The starting design is a 112-residue nanobody set against a DNA-binding protein from Comamonadaceae, possibly a single domain of it.

Target sequence: MSDSSNMAQESPEARFLQELTTGEPKVQCCQGCGKCFYFPRIQCPHCRSHDYQWVPMNRGGTVYSYSTLFGAQGSEPYNVVLVDMDDGFRLMSTCPGETMDMGWIGARVQARVDFDAQPPRLVVGKAA

Starting nanobody: EVQLVESGGGLVQAGGSLRLSCVASGITISDNLMAWYRQPPGNERDWVATIGRKSTAYADSVKGRFTVSRDNAKNTLYLQMNSLEPEDTATYYCWDQDDDIWGQGTLVTVSS

The predicted pose of the binder on its target:
């Protein structure tokens, strides 16, 4: 049995991470109200339906806000970015290697999988 | 002008091997997140394998039989398929996830 197991269906967080491992991120889309939602969970936060589907994430988004965080001495600063994704949910992510400023507010970005991270994670980058 | 072109599909007997190629033009794929997907006749598209800069991952159904690789000098992604089974029959697509570009697909038919 190489197809999906009940474990993947019963753990939305595990399913989300499994999809990141393929390189194609997916999100939950509620069949009760039609709204997509993020932070994997068993129940739609908008209408409380348990009836949802996993759909490919629309990777496009618009930067809403950012913060620059400074780590331990000698480490590079990093950012936390809130992105209004085109699917209609807000994503908290990071834009690796970028020094962000006010010019980034309202900028178009695309989500991508940092596949070589352990574990794989979602990041964002400036849209081409 | 930017495109991915798969080749190497065809008819093969069960137990046989094929190597698929995906040649990129108009872009460089050497560090890109690339994937192979397949669509069996009448079914949904299924993930097969992914190759990143350092890492690879495989669907359980192909692990041990298929190997994804990349030749930077030729700007080409490969899928080596061994011990083929009739259930591997599908149209195989390559996908450049970083640029969101799909190839046209190449048909693999595995007969018993």
């Amino acid at each position: 049995m190489s197809d999906s197991s009940n474990m993947a269906q019963e753990s939305p967080e595990a399913r989300f991470l499994q999809e990141l491992t393929t390189g194609e991120p997916k999100v939950q889309c509620c069949q009760g109200c039609g709204k997509c939602f993020y932070f994997p969970r068993i129940q739609c936060p908008h209408c409380r339906s348990h009836d949802y589907q996993w759909v490919p994430m629309n990777r496009g988004g618009t930067v809403y806000s950012y913060s620059t965080l400074f780590g331990a001495q000698g480490s590079e600063p990093y950012n936390v970015v809130l992105v209004d994704m085109d699917d209609g949910f807000r994503l908290m992510s990071t834009c690796p290697g970028e020094t962000m400023d006010m010019g980034w507010i309202g900028a178009r970005v695309q989500a991508r999988v940092d596949f070589d991270a352990q574990p794989p994670r979602l990041v964002v980058g400036k849209a081409a | 002008e930017v495109q991915l072109v798969e080749s190497g599909g065809g008819l093969v007997q069960a137990g046989g091997s094929l190597r698929l190629s995906c040649v990129a033009s108009g872009i460089t794929i050497s560090d890109n997140l690339m994937a192979w997907y397949r669509q069996p006749p009448g079914n949904e598209r299924d993930w097969v394998a992914t190759i990143g800069r350092k890492s690879t991952a495989y669907a359980d159904s192909v692990k041990g039989r298929f190997t994804v690789s990349r030749d930077n000098a030729k700007n080409t992604l490969y899928l080596q398929m061994n011990s083929l089974e009739p259930e591997d029959t599908a149209t195989y697509y390559c996908w450049d996830q970083d640029d969101d570009i799909w190839g046209q697909g190449t048909l693999v038919t595995v007969s018993s």

The structures here are computed rather than measured, so read every effect on binding as a prediction. Numbering is sequential along each chain, not an antibody scheme.

The binder's CDR2 lies along a target loop, where the backbones of Arg53, Lys54 and Ser55 hydrogen-bond to target Asp116. Binder Leu33, Thr50, Ser55 and Ala57 surround the neighboring target Phe115. From the framework, Trp47 rests against target Thr22 and Tyr37 hydrogen-bonds to target Glu24. In CDR3, Trp95 also meets Glu24, while Gln97 reaches target Gly23 and Arg59.

## Design 1: L33V, K54N

With L33V and K54N, the design scores below the start. Binder Leu33 lay against target Phe115 and Lys54 against target Asp116. Shorter side chains may weaken both contacts, but the variant cannot be placed reliably.

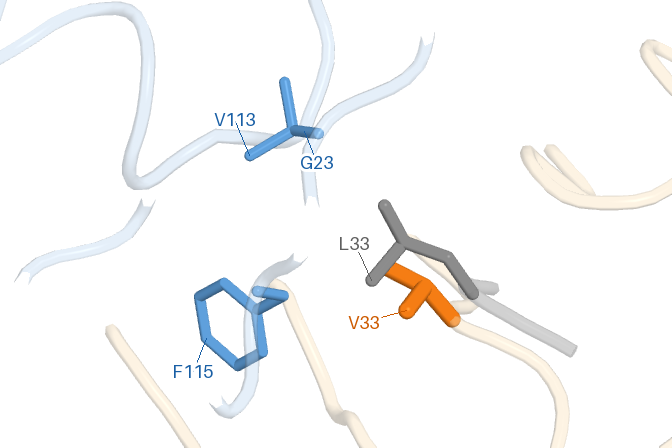
L33V near target Val113 and Phe115, with the old side chain gray, the new one orange and target residues blue. Each close-up shows one of several predicted models, with close polar atoms joined by dashes; the text counts only contacts that most of the models share.

## Design 2: L33Y, K54N, A57W

Combining L33Y, K54N and A57W is strongly disfavored against the start. Large rings replace two binder residues flanking target Phe115. Crowding is plausible, although the new pose is too uncertain to show it.

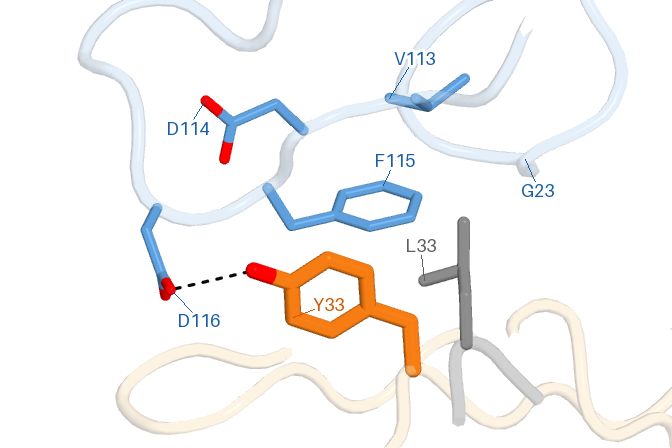
L33Y beside target Asp114, Phe115 and Asp116.

## Design 3: A57L

A57L alone scores far below the start. The binder's alanine methyl touched target Phe115, and with leucine no dependable arrangement emerges. This spot probably accommodates a bulky hydrocarbon poorly.

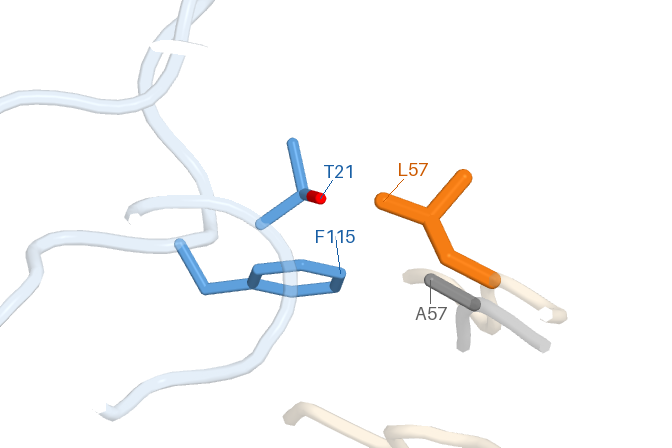
A57L with target Thr21 and Phe115.

## Design 4: L33H

L33H scores above the start and becomes the running best. Like leucine, binder His33 lies against target Phe115, but it also hydrogen-bonds to that residue's backbone and contacts target Asp114. A compact polar ring seems to suit a surface where a hydrophobic side chain adjoins exposed backbone. Nearby, binder Ser55 trades its packing against Phe115 for a bond to the same residue's backbone.

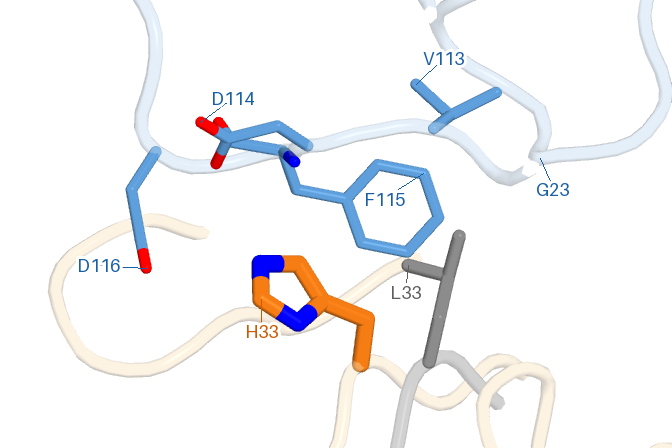
L33H alongside target Asp114, Phe115 and Asp116.

## Design 5: A35Y, G52R

The calculation heavily disfavors A35Y with G52R relative to the running best. Binder Ala35 only grazed target Thr22, as Gly52 did target Phe115 and Asp116. The variant has no trustworthy pose, and either large replacement may lack room.

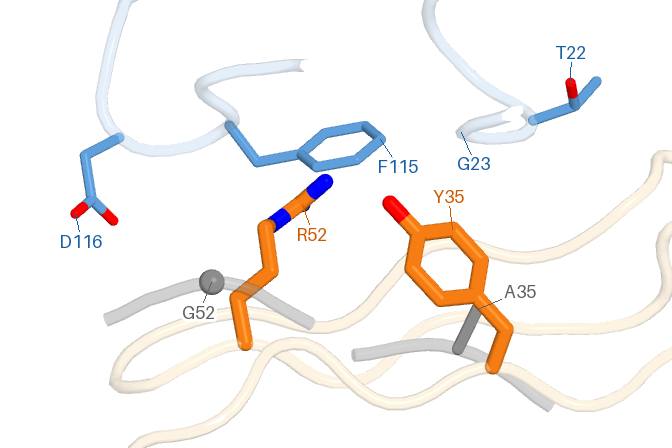
G52R and A35Y near target Thr22, Phe115 and Asp116.

## Design 6: G52K, K54Y, D98Y

Together, G52K, K54Y and D98Y score far below the running best. Two substitutions alter the binder loop holding target Asp116, and the third lies near target Arg112. With placement uncertain, their effects cannot be separated.

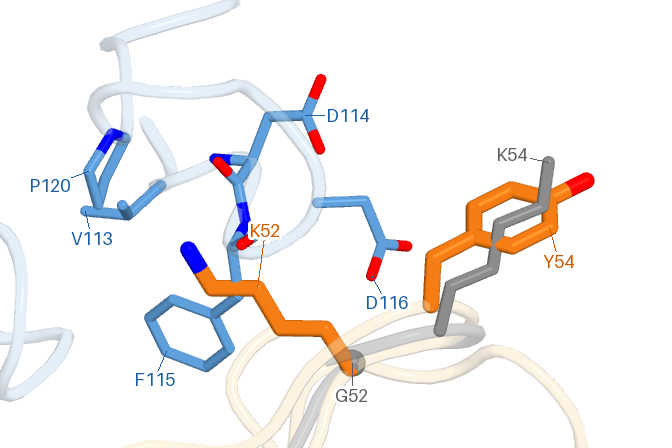
K54Y and G52K laid onto the earlier design's pose, near target Phe115 and Asp116.

## Design 7: I51V, G52L, D98N

I51V, G52L and D98N are sharply disfavored as a set. All three original binder residues made only glancing contacts, and the new pose is unresolved, so contacts do not explain the drop. Glycine may permit a backbone shape that leucine resists.

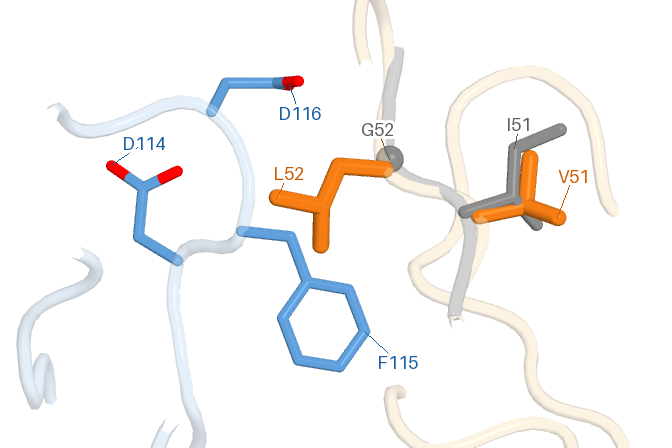
G52L and I51V overlaid on the earlier pose, with target Asp114, Phe115 and Asp116.

## Design 8: I51V, A57N

The calculation favors I51V with A57N, and both join His33 in the running best. Binder Val51 remains marginal to target Phe115. Binder Ala57 had come to skim target Thr21, and Asn57 now sits against it, although Ser55 loses some hydrogen bonding. A polar amide may suit this spot where leucine did not, but neither substitution is tested alone.

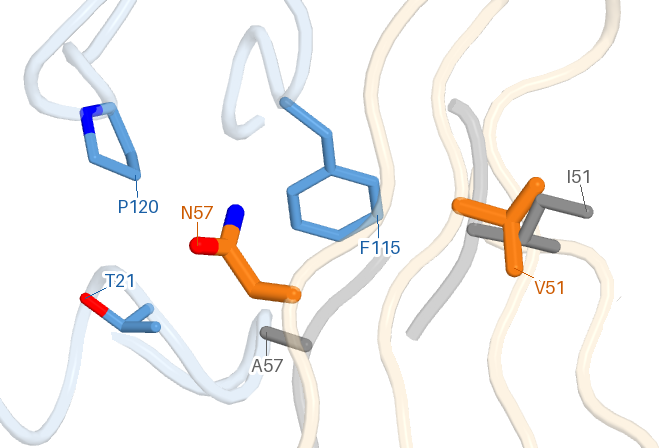
A57N and I51V with target Thr21, Phe115 and Pro120.

## Design 9: G52T, D98S

G52T plus D98S scores far below the running best. Neither binder position had much target contact, and the variant's placement is unreliable. Even a modest side chain at 52 may disturb CDR2, though Ser98 could contribute.

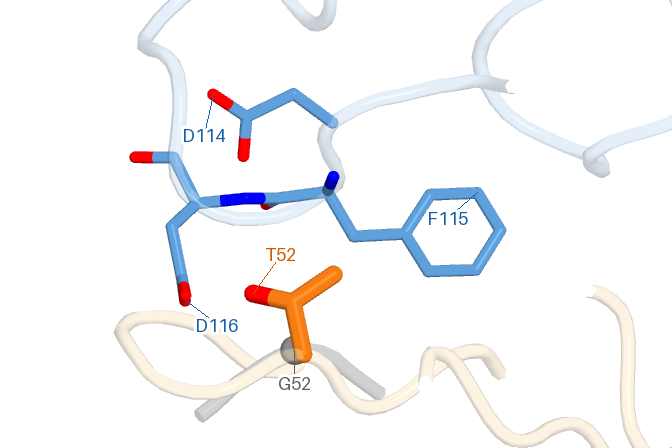
G52T superimposed on the earlier pose, beside target Phe115 and Asp116.

## Design 10: G52L, N57D, D98F

A design carrying G52L, N57D and D98F is strongly disfavored. It replaces the binder's glycine again and puts a negative charge where Asn57 met target Thr21. Either could be costly, but there is no credible pose to inspect.

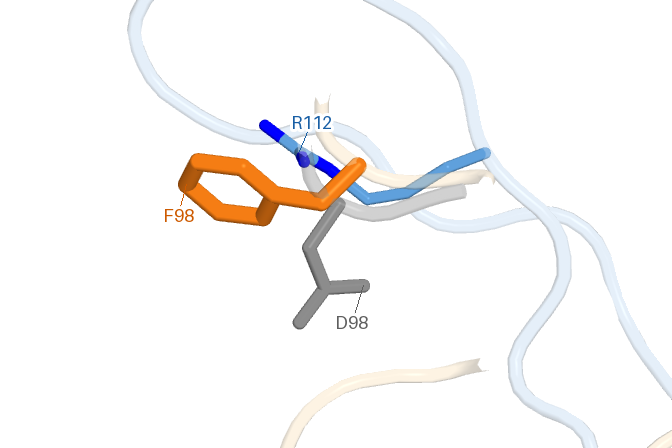
D98F laid onto the earlier pose, next to target Arg112.

## Design 11: K54R

K54R scores about level with the running best and is not kept. Binder Arg54 preserves the backbone hydrogen bond to target Asp116 and adds packing there. The charge is unchanged, and the extra contact brings no evident gain.

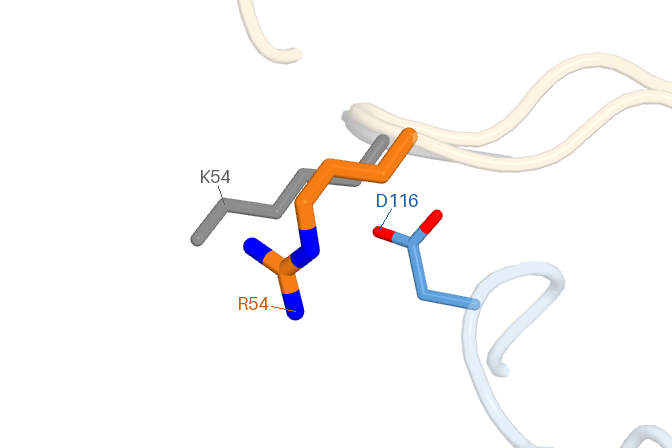
K54R beside target Asp116.

## Design 12: V51P, R53K, N57T

With V51P, R53K and N57T, the design scores far below the running best. Binder Arg53 held target Asp116 through its backbone, and Asn57 met target Thr21; the new contacts are uncertain. Proline, lacking a backbone NH, may distort the strand entering CDR2.

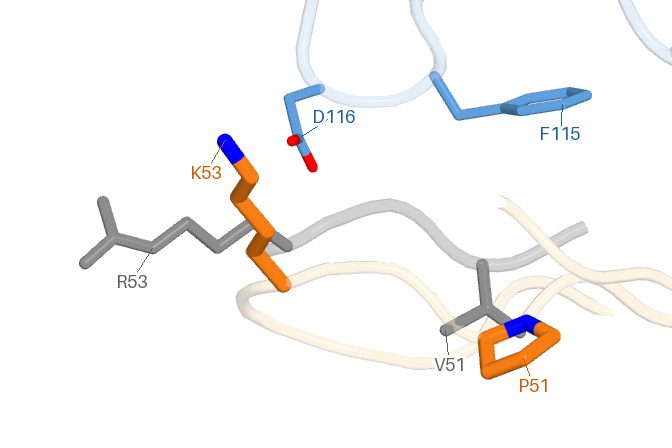
R53K and V51P near target Phe115 and Asp116.

## Design 13: T50N, V51Y, R53K

The calculation strongly disfavors the combination of T50N, V51Y and R53K. Binder Thr50 bridged two target segments, bonding to the Thr21 backbone while touching Thr22 and Phe115. Losing that fit is one possible cause, which the poorly defined pose cannot confirm.

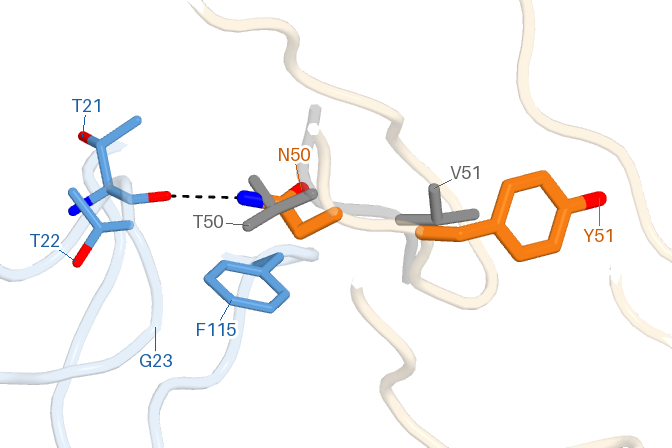
T50N and V51Y with target Thr21, Thr22 and Phe115.

## Design 14: Q97I

On its own, Q97I scores far below the running best. Binder Gln97 hydrogen-bonded to target Arg59 and the Val113 backbone, whereas isoleucine only rests against target Phe115. Binder His33 also loses its bond to the Phe115 backbone. The amide appears to anchor this region, and a new salt bridge from binder Arg53 to target Asp116 does not compensate.

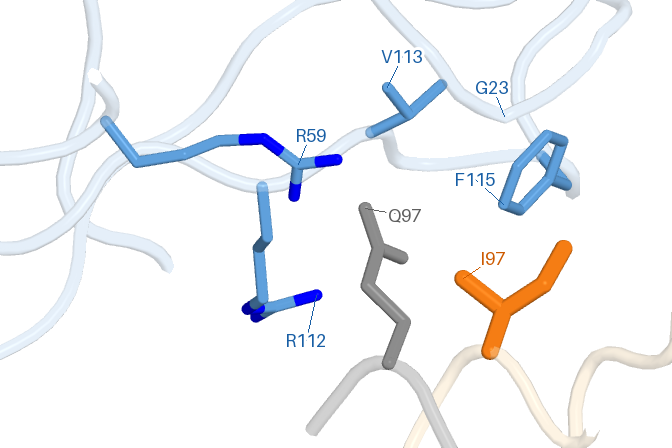
Q97I among target Arg59, Val113 and Phe115.

## Design 15: H33N, S55Y

H33N with S55Y is neither favored nor disfavored, so the running best stands. Binder Asn33 keeps the bond to the target Phe115 backbone but loses contact with Asp114. Binder Tyr55 exchanges serine's hydrogen bonds for packing along target Asp116 to Gln118, and binder Arg53 gains a salt bridge to Asp116. Gains and losses may cancel.

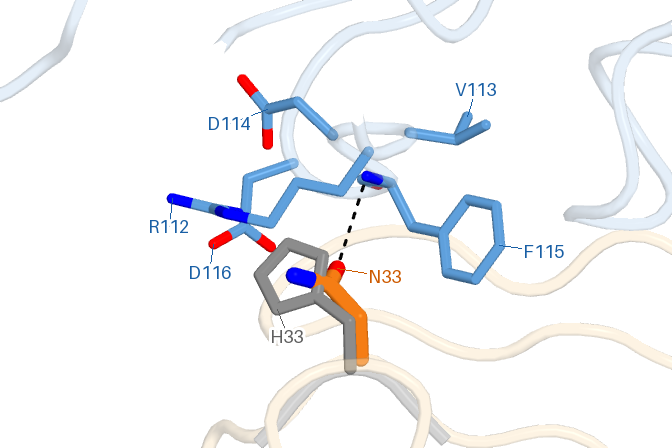
H33N near target Asp114 and Phe115.

## Design 16: D98F

D98F roughly ties the running best and is left behind. Binder Phe98 lies against target Arg112, which aspartate scarcely reached, but binder Tyr37 loses hydrogen bonds to target Thr22 and Glu24. Since the ring is tolerated, the drop in design 10 probably involves its other substitutions.

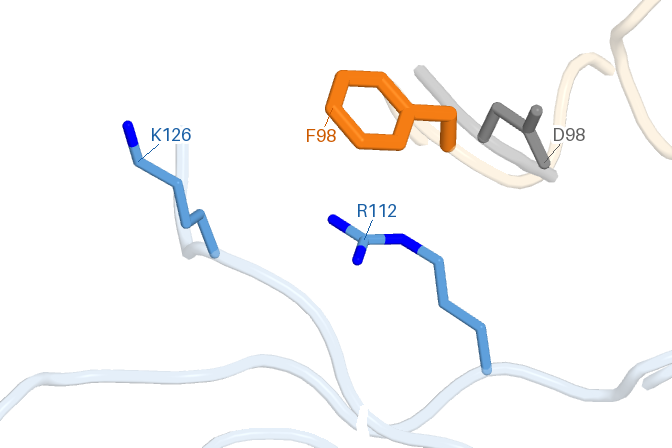
D98F with target Arg112 and Lys126.

## Design 17: R53L, K54R, D98Y

R53L, K54R and D98Y together score above the running best and are carried forward. Binder Leu53 retains the backbone bond to target Asp116, while Arg54 adds packing and a salt bridge there. Binder Tyr98 contacts target Arg112 and Ala128 and bonds to Arg112 through its own backbone. Binder Ser55 regains hydrogen bonds as Tyr37 loses some. K54R alone made little difference, so the gain probably needs at least one companion substitution.

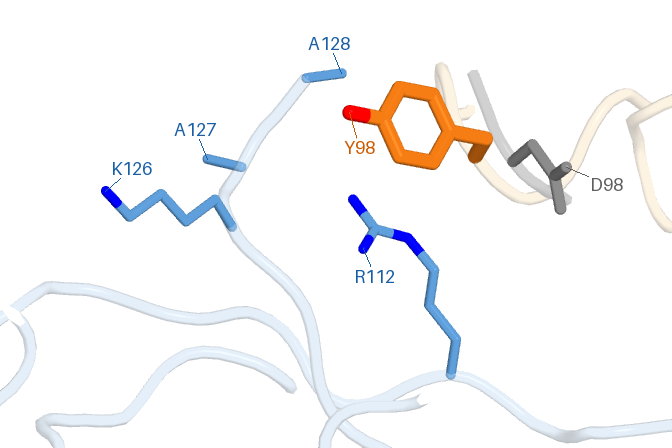
D98Y beside target Arg112, Lys126 and Ala128.

## Design 18: T56I

T56I scores much the same as the running best and is not adopted. Neither residue at binder position 56 contacts the target consistently, which may explain the indifference, although neighboring Ser55 loses some hydrogen bonding.

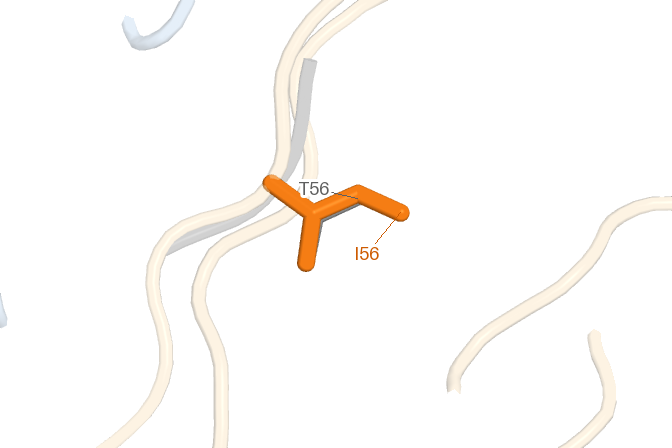
T56I, with no target residue close enough to draw.

## What the predictions favor

The overall best is design 17, carrying L33H, I51V, R53L, K54R, A57N and D98Y. It scores far above the start, and its interface is modeled with confidence.

Final nanobody: EVQLVESGGGLVQAGGSLRLSCVASGITISDNHMAWYRQPPGNERDWVATVGLRSTNYADSVKGRFTVSRDNAKNTLYLQMNSLEPEDTATYYCWDQYDDIWGQGTLVTVSS

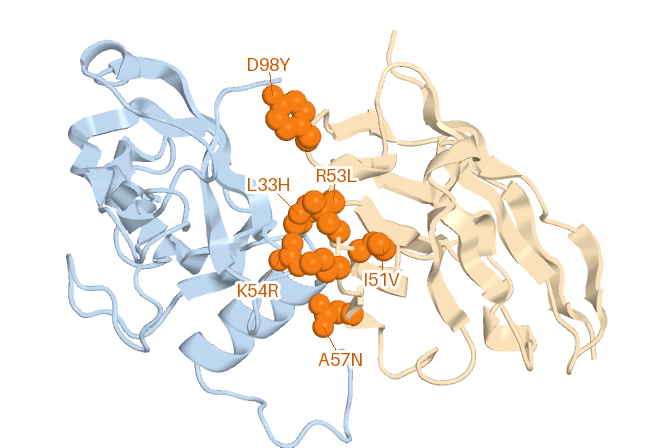
The final complex, with the target pale blue, the binder pale orange and side chains that differ from the start as orange spheres.

The predictions favor a binder that surrounds target Phe115 while hydrogen-bonding to the nearby backbone. The clearest evidence is for histidine at binder position 33 and glutamine at 97, each preferred to an aliphatic residue in a single substitution. Binder positions 53 to 55 hold target Asp116 largely through their backbones, so their side chains have some freedom, with Arg54 able to add a complementary charge.

At the edges, the favored design keeps binder Trp47 and Thr50 against target Thr22, a small polar Asn57 against target Thr21, and an aromatic Tyr98 against target Arg112. The gains for those last two come only from combinations.

The predictions argue against bulky hydrophobic residues at binder position 57 and against removing the amide at 97. They also suggest keeping Gly52, since every design replacing it scores far lower, though always with other substitutions present.